Mutations in a minibinder directed at a Leviviricetes coat protein

Target, the coat protein: MLTDPQSITINGSAISLPRVSVGDLTATYQSADGSTAIRISHTASGRERSLVRLDQNKIGADPFLSTVSKTYLESIYLVIDRPLNGAGFTDTETSQAIAGFLAYCSVAGFADKVIGFQS

Starting binder: SGYVSAEETEEAIVRYKELQNEFLALMAKAEPDAEAARLKKEQRALLDEYMDLRDEVALNPDHLMTREQYERQLEINRRVRDLVERAAAKLQ

Co-folded model of the target and the binder:
Amino acid sequence: MLTDPQSITINGSAISLPRVSVGDLTATYQSADGSTAIRISHTASGRERSLVRLDQNKIGADPFLSTVSKTYLESIYLVIDRPLNGAGFTDTETSQAIAGFLAYCSVAGFADKVIGFQS
Amino acid sequence: SGYVSAEETEEAIVRYKELQNEFLALMAKAEPDAEAARLKKEQRALLDEYMDLRDEVALNPDHLMTREQYERQLEINRRVRDLVERAAAKLQ
Repeated sequence: MLTDPQSITINGSAISLPRVSVGDLTATYQSADGSTAIRISHTASGRERSLVRLDQNKIGADPFLSTVSKTYLESIYLVIDRPLNGAGFTDTETSQAIAGFLAYCSVAGFADKVIGFQS
Repeated sequence: SGYVSAEETEEAIVRYKELQNEFLALMAKAEPDAEAARLKKEQRALLDEYMDLRDEVALNPDHLMTREQYERQLEINRRVRDLVERAAAKLQ
């Protein structure tokens, strides 16, 4: 079980995420105001699948109705989808692939290009 | 058709977050008694149901809800609204 609370730093600000839900293969960590959450869940039915999801929400202006506020949502997912029982790829190989993929996504300028619809 | 629209999917999720955040704001003002503890426990159970549903939807084409998933989300939203009403009544 991960430590409680979890923390995520976004734009230099650490956000505390207390554990607010625990299920059989699931846990949810959410900030006190509900604006930031991390969900971690697993299934093992035909394949081993793990999901790590960052959810954020905020109140902002409607771009077309300047006096109207709306709630906006954003989610960022990591899905790890593997054969059952370590077939094909060892745990170490998968660990290394996860690390390499996250480093690749973290290269300076990469996120801005993706958000700008570059491929 | 098996999926609801992107607009319907987003509206259902937004509605959940609005209700959840209203509940959290109300409970931040409430005295931490046994009733408050029961309300928080109920909300955490619904949060888990919501998060299970979001996990399923994350793997759907275009992240759209099926009609069945949409109806489940509307039911979760109705239950959270009930909690908001009970939390507001507690503060009277």

All structures and outcomes described here were computed, and none was measured in an experiment.

Mutant 1. The starting binder, the first baseline, received Leu24 to Tyr, Asp55 to Trp and Leu59 to Arg. Leu24 had grazed target Gln30 and the Ala32–Gly34 loop, and Leu59 had rested on target Val79. Asp55 had formed salt bridges with target Arg39 and Arg53 and a hydrogen bond with Ser41. Predicted affinity decreased sharply, and no reliable binding mode emerged. Losing a carboxylate between two arginines was a plausible cause.

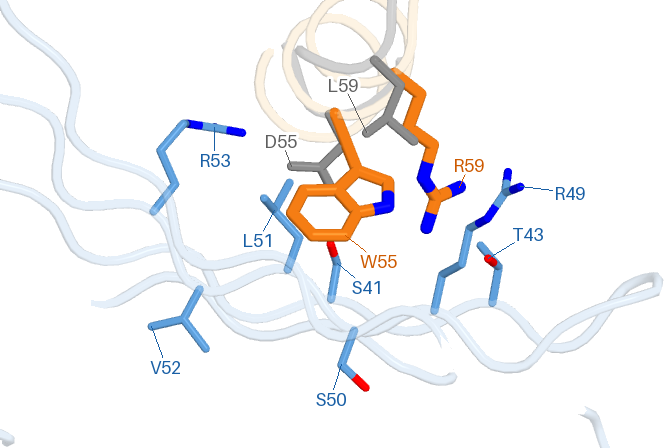
Asp55 to Trp and Leu59 to Arg, overlaid on the baseline pose near target Ser41, Arg49, Leu51 and Arg53, with old side chains gray, new ones orange and target residues blue. In every panel, a dashed line is a polar contact in that particular model; the text counts only contacts that most of the models share.

Mutant 2. Two mutations were made in binder helix 2: Arg44 to Trp and Asp52 to Tyr. Arg44 had lain against target Val20, and Asp52 had paired with target Arg39. The predicted effect was negative. The complex was too uncertain to assign contacts, but tyrosine could not have replaced the lost charge.

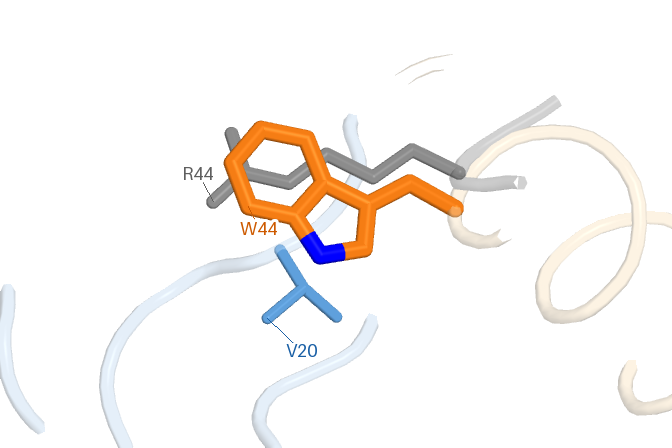
Arg44 to Trp beside target Val20.

Mutant 3. Leu47 to Ile was combined with Arg54 to Phe. Leu47 had touched target Val20, while Arg54, despite lying near the like-charged target Arg53, had formed a salt bridge with target Asp55 and hydrogen bonds with Ser75 and Tyr77. The pair was expected to hurt greatly. The model found no dependable placement, perhaps because phenylalanine could make none of those polar bonds.

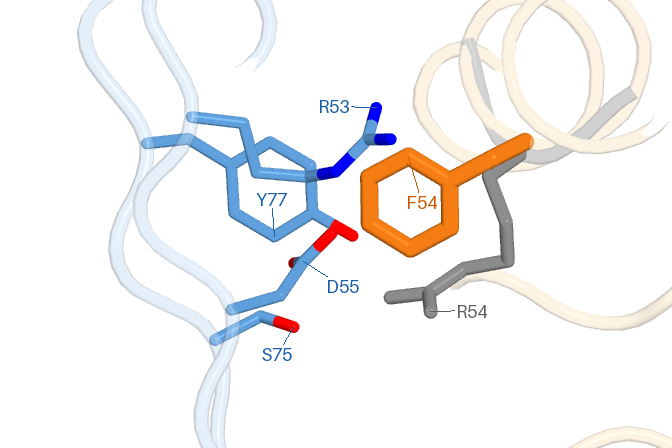
Arg54 to Phe, overlaid on the baseline pose among target Arg53, Asp55, Ser75 and Tyr77.

Mutant 4. Arg44 to Tyr and Leu59 to Phe altered the binder's contacts with target Val20 and Val79, respectively. Predicted affinity increased, and this mutant became the baseline. Each ring kept its valine partner, and binder Asp48 gained a contact with target Ser21, although Lys17 lost a hydrogen bond to the backbone of target Gly34. Aromatic rings may have covered the valines better, but their separate contributions were unresolved.

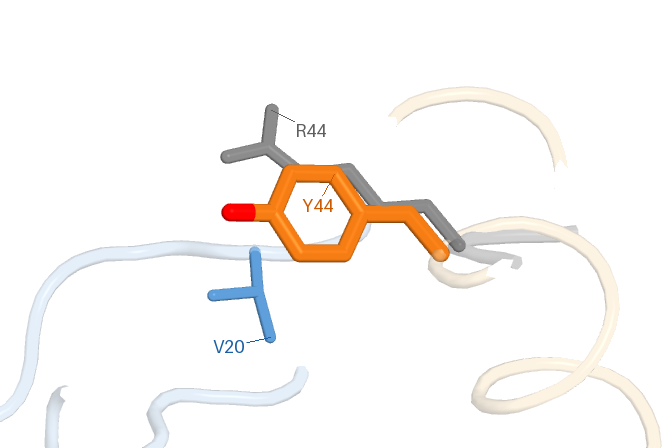
Arg44 to Tyr beside target Val20.

Mutant 5. The mutations were Val14 to Met, Asn21 to Asp and Phe59 to Met. Val14 had contacted target Thr71 and Leu73, Asn21 had hydrogen-bonded to target Asn57, and Phe59 had covered target Val79. The predicted effect was strongly negative, with the binder's position left uncertain. Aspartate, lacking the amide's hydrogen-bond donor, may have paired poorly with Asn57, though either methionine could also have contributed.

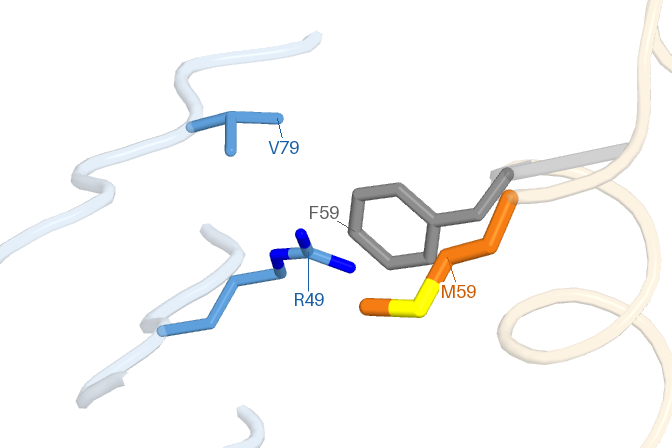
Phe59 to Met, overlaid on the baseline pose near target Arg49 and Val79.

Mutant 6. Gln20 to Lys and Asn21 to Met replaced adjacent amides in binder helix 1 that had hydrogen-bonded to target Gln30 and Asn57. A large decrease in affinity was predicted. No trustworthy complex was obtained, possibly because both amide pairings were removed at once.

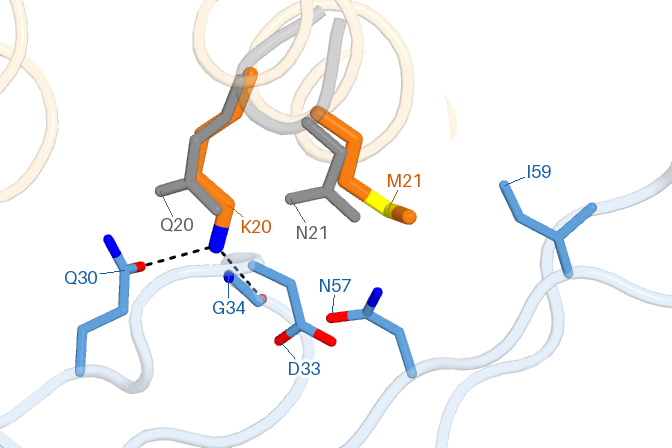
Gln20 to Lys and Asn21 to Met near target Gln30, Asp33, Gly34 and Asn57.

Mutant 7. Leu24 to Tyr was paired with Met51 to Phe. Leu24 had only brushed target Gln30 and the nearby loop, and Met51 had lain on target Thr28 and Arg39. Together they were expected to hurt. Tyr24 nevertheless hydrogen-bonded to Gln30 and leaned on Gly34, while Phe51 additionally reached target Ala37, Arg53 and Asp55. Losses elsewhere may have outweighed these gains: binder Lys17 gave up a hydrogen bond to Gln30, and Leu47 and Asp48 parted from target Val20 and Ser21.

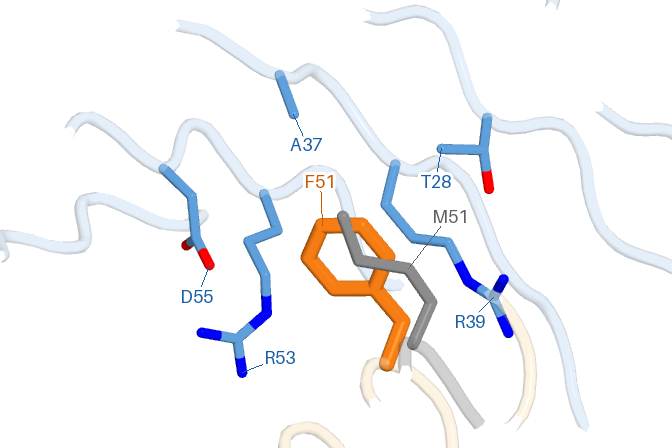
Met51 to Phe among target Thr28, Ala37, Arg39, Arg53 and Asp55.

Mutant 8. Lys17 to Ala was made with the reversion Tyr44 to Arg. Lys17 had hydrogen-bonded to target Gln30 and touched Asn57 and Leu73, and Tyr44 had covered target Val20. Predicted affinity was essentially unchanged, so the baseline was kept. Ala17 retained only Asn57, Arg44 still met Val20, and binder Gln20 gained a hydrogen bond to the backbone of target Gly34. Neither old side chain appeared essential, although opposing effects could have cancelled.

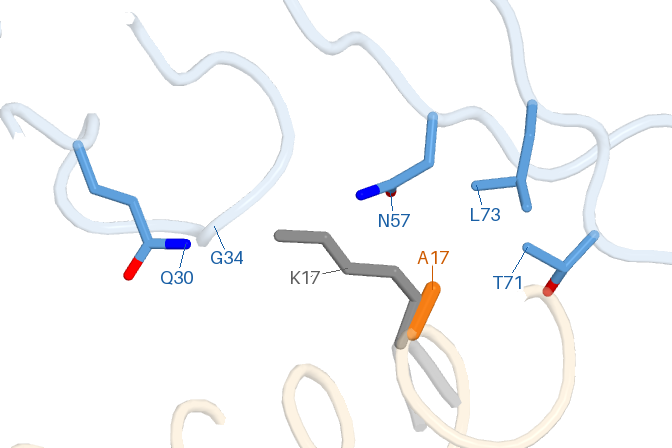
Lys17 to Ala near target Gln30, Asn57 and Leu73.

Mutant 9. Asn21 to Arg and Phe59 to Glu introduced charges at the binder positions that had met target Asn57 and Val79. These were expected to hurt severely, and the model could not settle on a complex. Arginine may have been too long for the amide's site, and glutamate was probably a poor partner for valine.

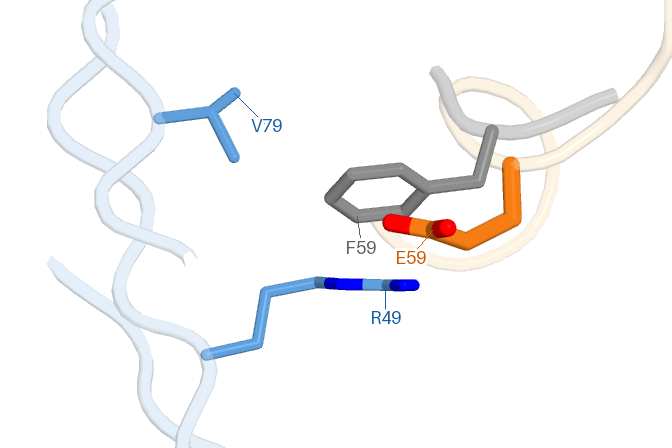
Phe59 to Glu, overlaid on the baseline pose near target Arg49 and Val79.

Mutant 10. Binder helix 1 received Glu18 to Asp and Leu24 to Asn. Glu18 had touched target Thr71, and Leu24 had skimmed the target's Ala32–Gly34 loop. Predicted affinity fell steeply, and the binding mode became uncertain. The modest original contacts did not explain so large a loss, though both new residues generally favor helices less.

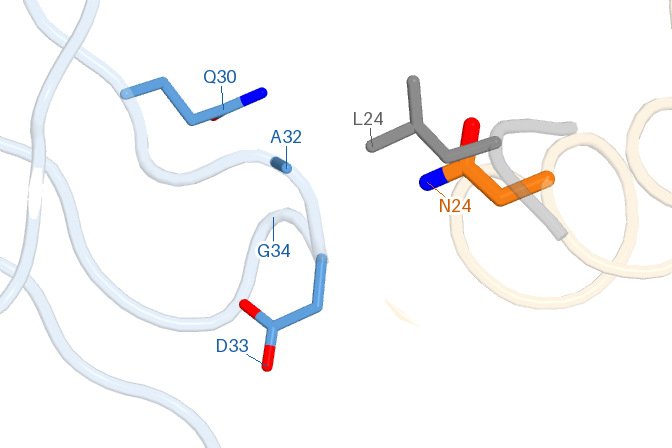
Leu24 to Asn near target Gln30, Ala32, Asp33 and Gly34.

Mutant 11. Asp55 to Gln accompanied Ala58 to Leu. Binder Asp55 had engaged target Arg39, Arg53, Ser41 and Leu51, and Ala58 had sat against target Tyr77. The predicted effect was large and negative, without a credible docked structure. Neutral glutamine would have forfeited both salt bridges, and leucine may have added crowding.

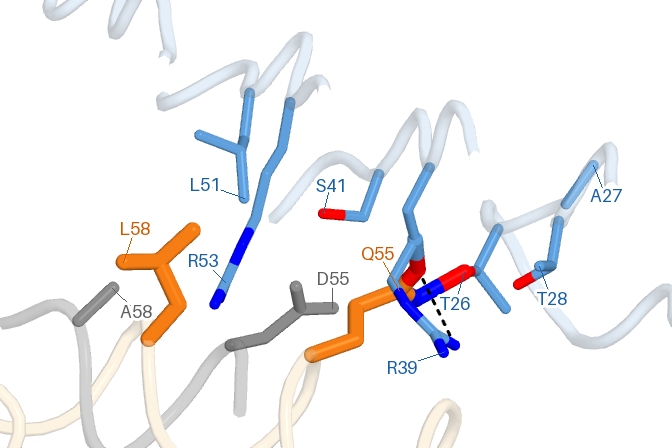
Asp55 to Gln and Ala58 to Leu near target Arg39, Ser41, Leu51 and Arg53.

Mutant 12. Asn21 to Arg, Tyr44 to Arg and Phe59 to Glu changed the binder's partners for target Asn57, Val20 and Val79. Predicted affinity decreased greatly, again with no reliable placement. Restoring Arg44 thus failed to rescue the two mutations shared with mutant 9, which remained the likelier cause.

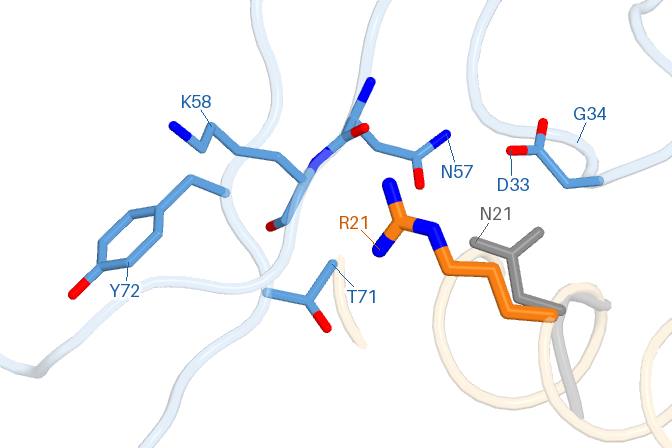
Asn21 to Arg, overlaid on the baseline pose near target Asp33, Gly34, Asn57 and Thr71.

Mutant 13. Ile13 to Leu and Ala58 to Val modified the binder's contacts with target Leu73 and Tyr77, respectively. The combination was expected to help and became the baseline. Leu13 only grazed Leu73, but Val58 reached target Leu51 as well as Tyr77, and binder His63 replaced Arg54 as the hydrogen-bond partner of Tyr77. Better filling at position 58 was a plausible explanation, though it was not tested alone.

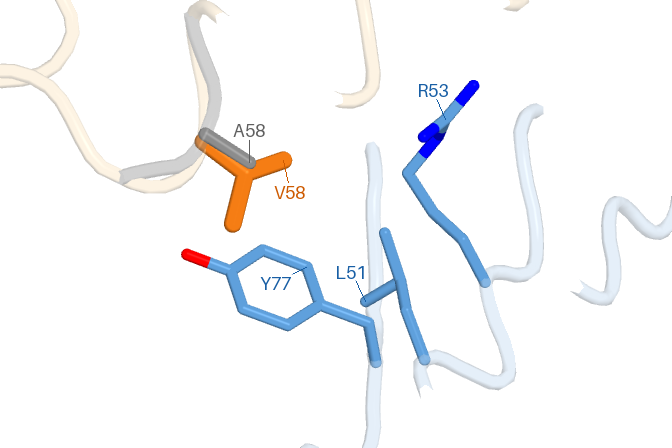
Ala58 to Val near target Leu51, Arg53 and Tyr77.

Mutant 14. Asn21 to Asp, Asp52 to Trp and Asp55 to Ser were introduced together. Asn21 had bonded to target Asn57, both aspartates had paired with target Arg39, and binder Asp55 had also bound target Arg53 and Ser41. The predicted effect was severely negative, and contacts could not be assigned. Removing two acids from the target's basic patch probably contributed.

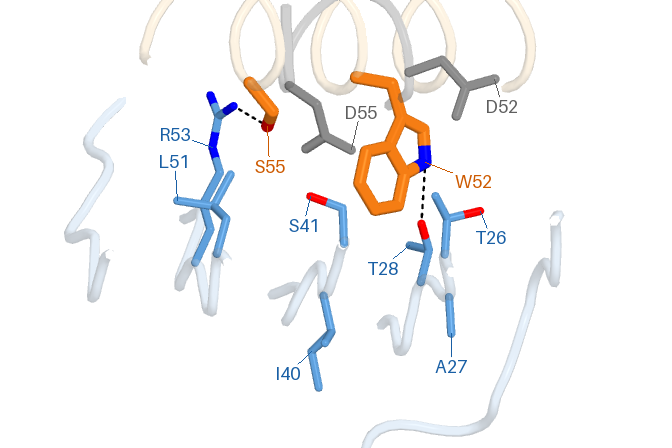
Asp52 to Trp and Asp55 to Ser near target Thr26, Thr28, Ser41 and Arg53.

Mutant 15. Lys17 to Leu was combined with Leu24 to Tyr and Met51 to Phe. Lys17 had met target Gln30, Asn57 and Leu73, Leu24 had lightly touched Gln30 and the adjoining loop, and Met51 had rested on target Thr28 and Arg39. Predicted affinity increased, and all three were carried forward. Leu17 lay against Asn57 and Leu73, while Tyr24 and Phe51 repeated their contacts from mutant 7. Binder Gln20 gained a hydrogen bond to target Gly34, Leu47 shifted from target Val20 to Gln30, and Glu18 left target Thr71. Leucine may have suited position 17 better once Tyr24 engaged Gln30, but this mutant also differed from mutant 7 in carrying Leu13 and Val58.

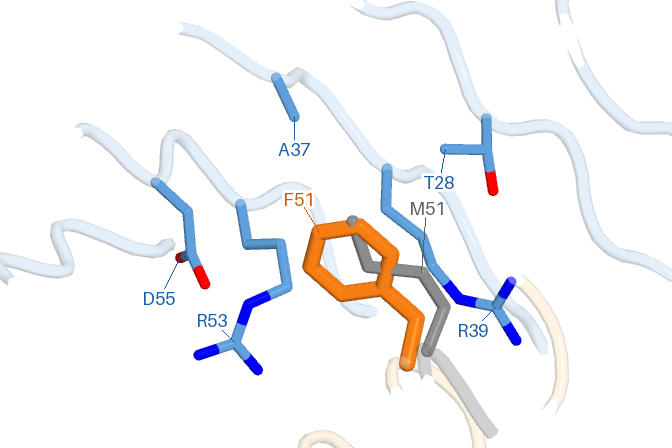
Met51 to Phe with target Thr28, Ala37, Arg39, Arg53 and Asp55.

Mutant 16. Leu13 to Val and Tyr24 to Phe trimmed two binder side chains. Leu13 had by now settled against target Leu73, and Tyr24 had hydrogen-bonded to target Gln30 and touched Gly34. A decrease in affinity was predicted. Val13 scarcely reached Leu73, Phe24 kept only Gly34, and binder His63 lost its bond to target Tyr77. The missing hydroxyl and shorter reach may both have mattered.

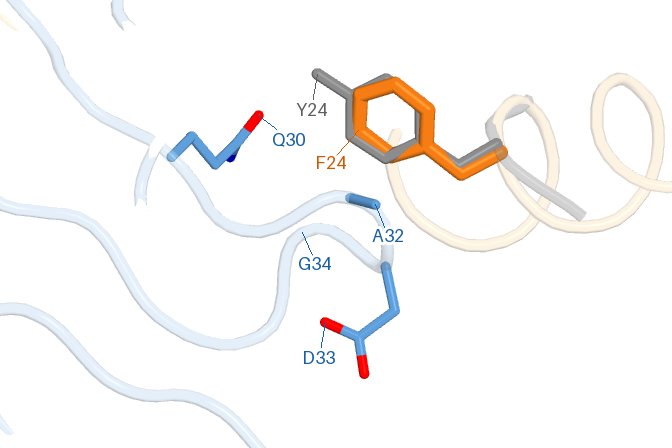
Tyr24 to Phe near target Gln30, Ala32, Asp33 and Gly34.

Mutant 17. The binder received Gln20 to Arg and Leu47 to Val. Gln20 had hydrogen-bonded to target Gln30 and the Gly34 backbone, and Leu47 had lain on target Thr28 and Gln30. The mutations were expected to hurt substantially. Arg20 kept the Gly34 bond but lost Gln30, and Val47 made only glancing contacts. Weakening two contacts with Gln30 at once may have caused the decline.

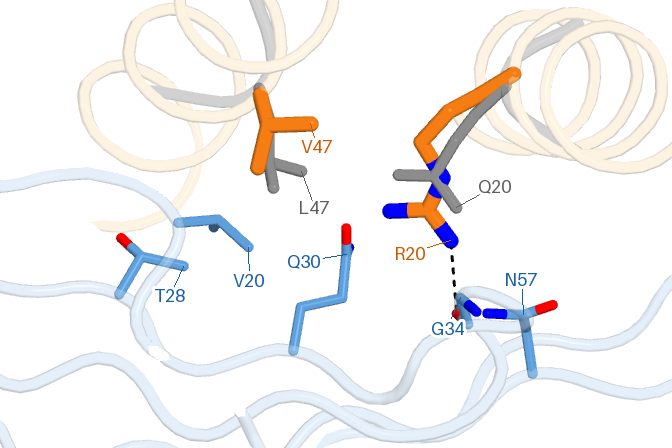
Gln20 to Arg and Leu47 to Val near target Val20, Thr28, Gln30 and Gly34.

Mutant 18. Asp48 to Thr and His63 to Leu replaced a helix 2 residue paired with target Arg39 and a binder loop residue hydrogen-bonded to target Tyr77. The predicted effect was negative. Thr48 hydrogen-bonded to target Ser21 instead, and Leu63 hardly touched Tyr77. One new hydrogen bond apparently did not offset the two lost interactions.

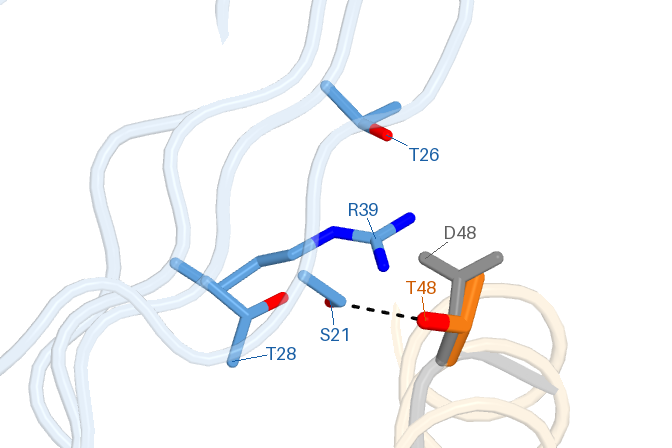
Asp48 to Thr near target Ser21, Thr26, Thr28 and Arg39.

The best design overall was mutant 15, with a confidently modelled interface and a predicted affinity far above that of the starting binder. It carried Leu13, Leu17, Tyr24, Tyr44, Phe51, Val58 and Phe59.

Final binder: SGYVSAEETEEALVRYLELQNEFYALMAKAEPDAEAARLKKEQYALLDEYFDLRDEVVFNPDHLMTREQYERQLEINRRVRDLVERAAAKLQ

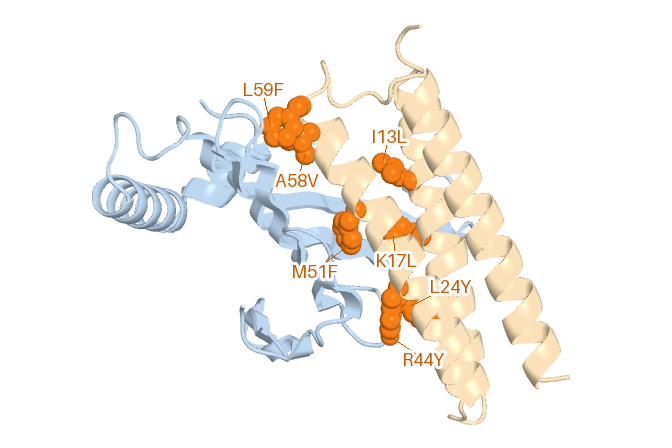
The whole final complex, with the target pale blue, the binder pale orange and side chains differing from the start shown as orange spheres.

Because mutations were always made in groups, preferences at single positions remained inferences. The predictions favored a charged core on binder helix 2, with aspartates at 48, 52 and 55 facing target Arg39 and Arg53, and Arg54 facing target Asp55 and Ser75. They also favored amides at binder positions 20 and 21 and a tyrosine at 24, for hydrogen bonds to target Gln30, Gly34 and Asn57, along with His63 for target Tyr77.

Around these, the predictions favored nonpolar packing: binder Leu13, Val14 and Leu17 at target Thr71 and Leu73, Leu47 and Phe51 around target Thr28, Val58 at target Tyr77, and Phe59 at target Arg49 and Val79. Binder position 44, at target Val20, appeared to tolerate either tyrosine or arginine. Combinations that removed the core charges, replaced Gln20 or Asn21, placed a charge at 59, or shortened Leu13 or Leu47 were all predicted to bind more weakly and would be the ones to avoid.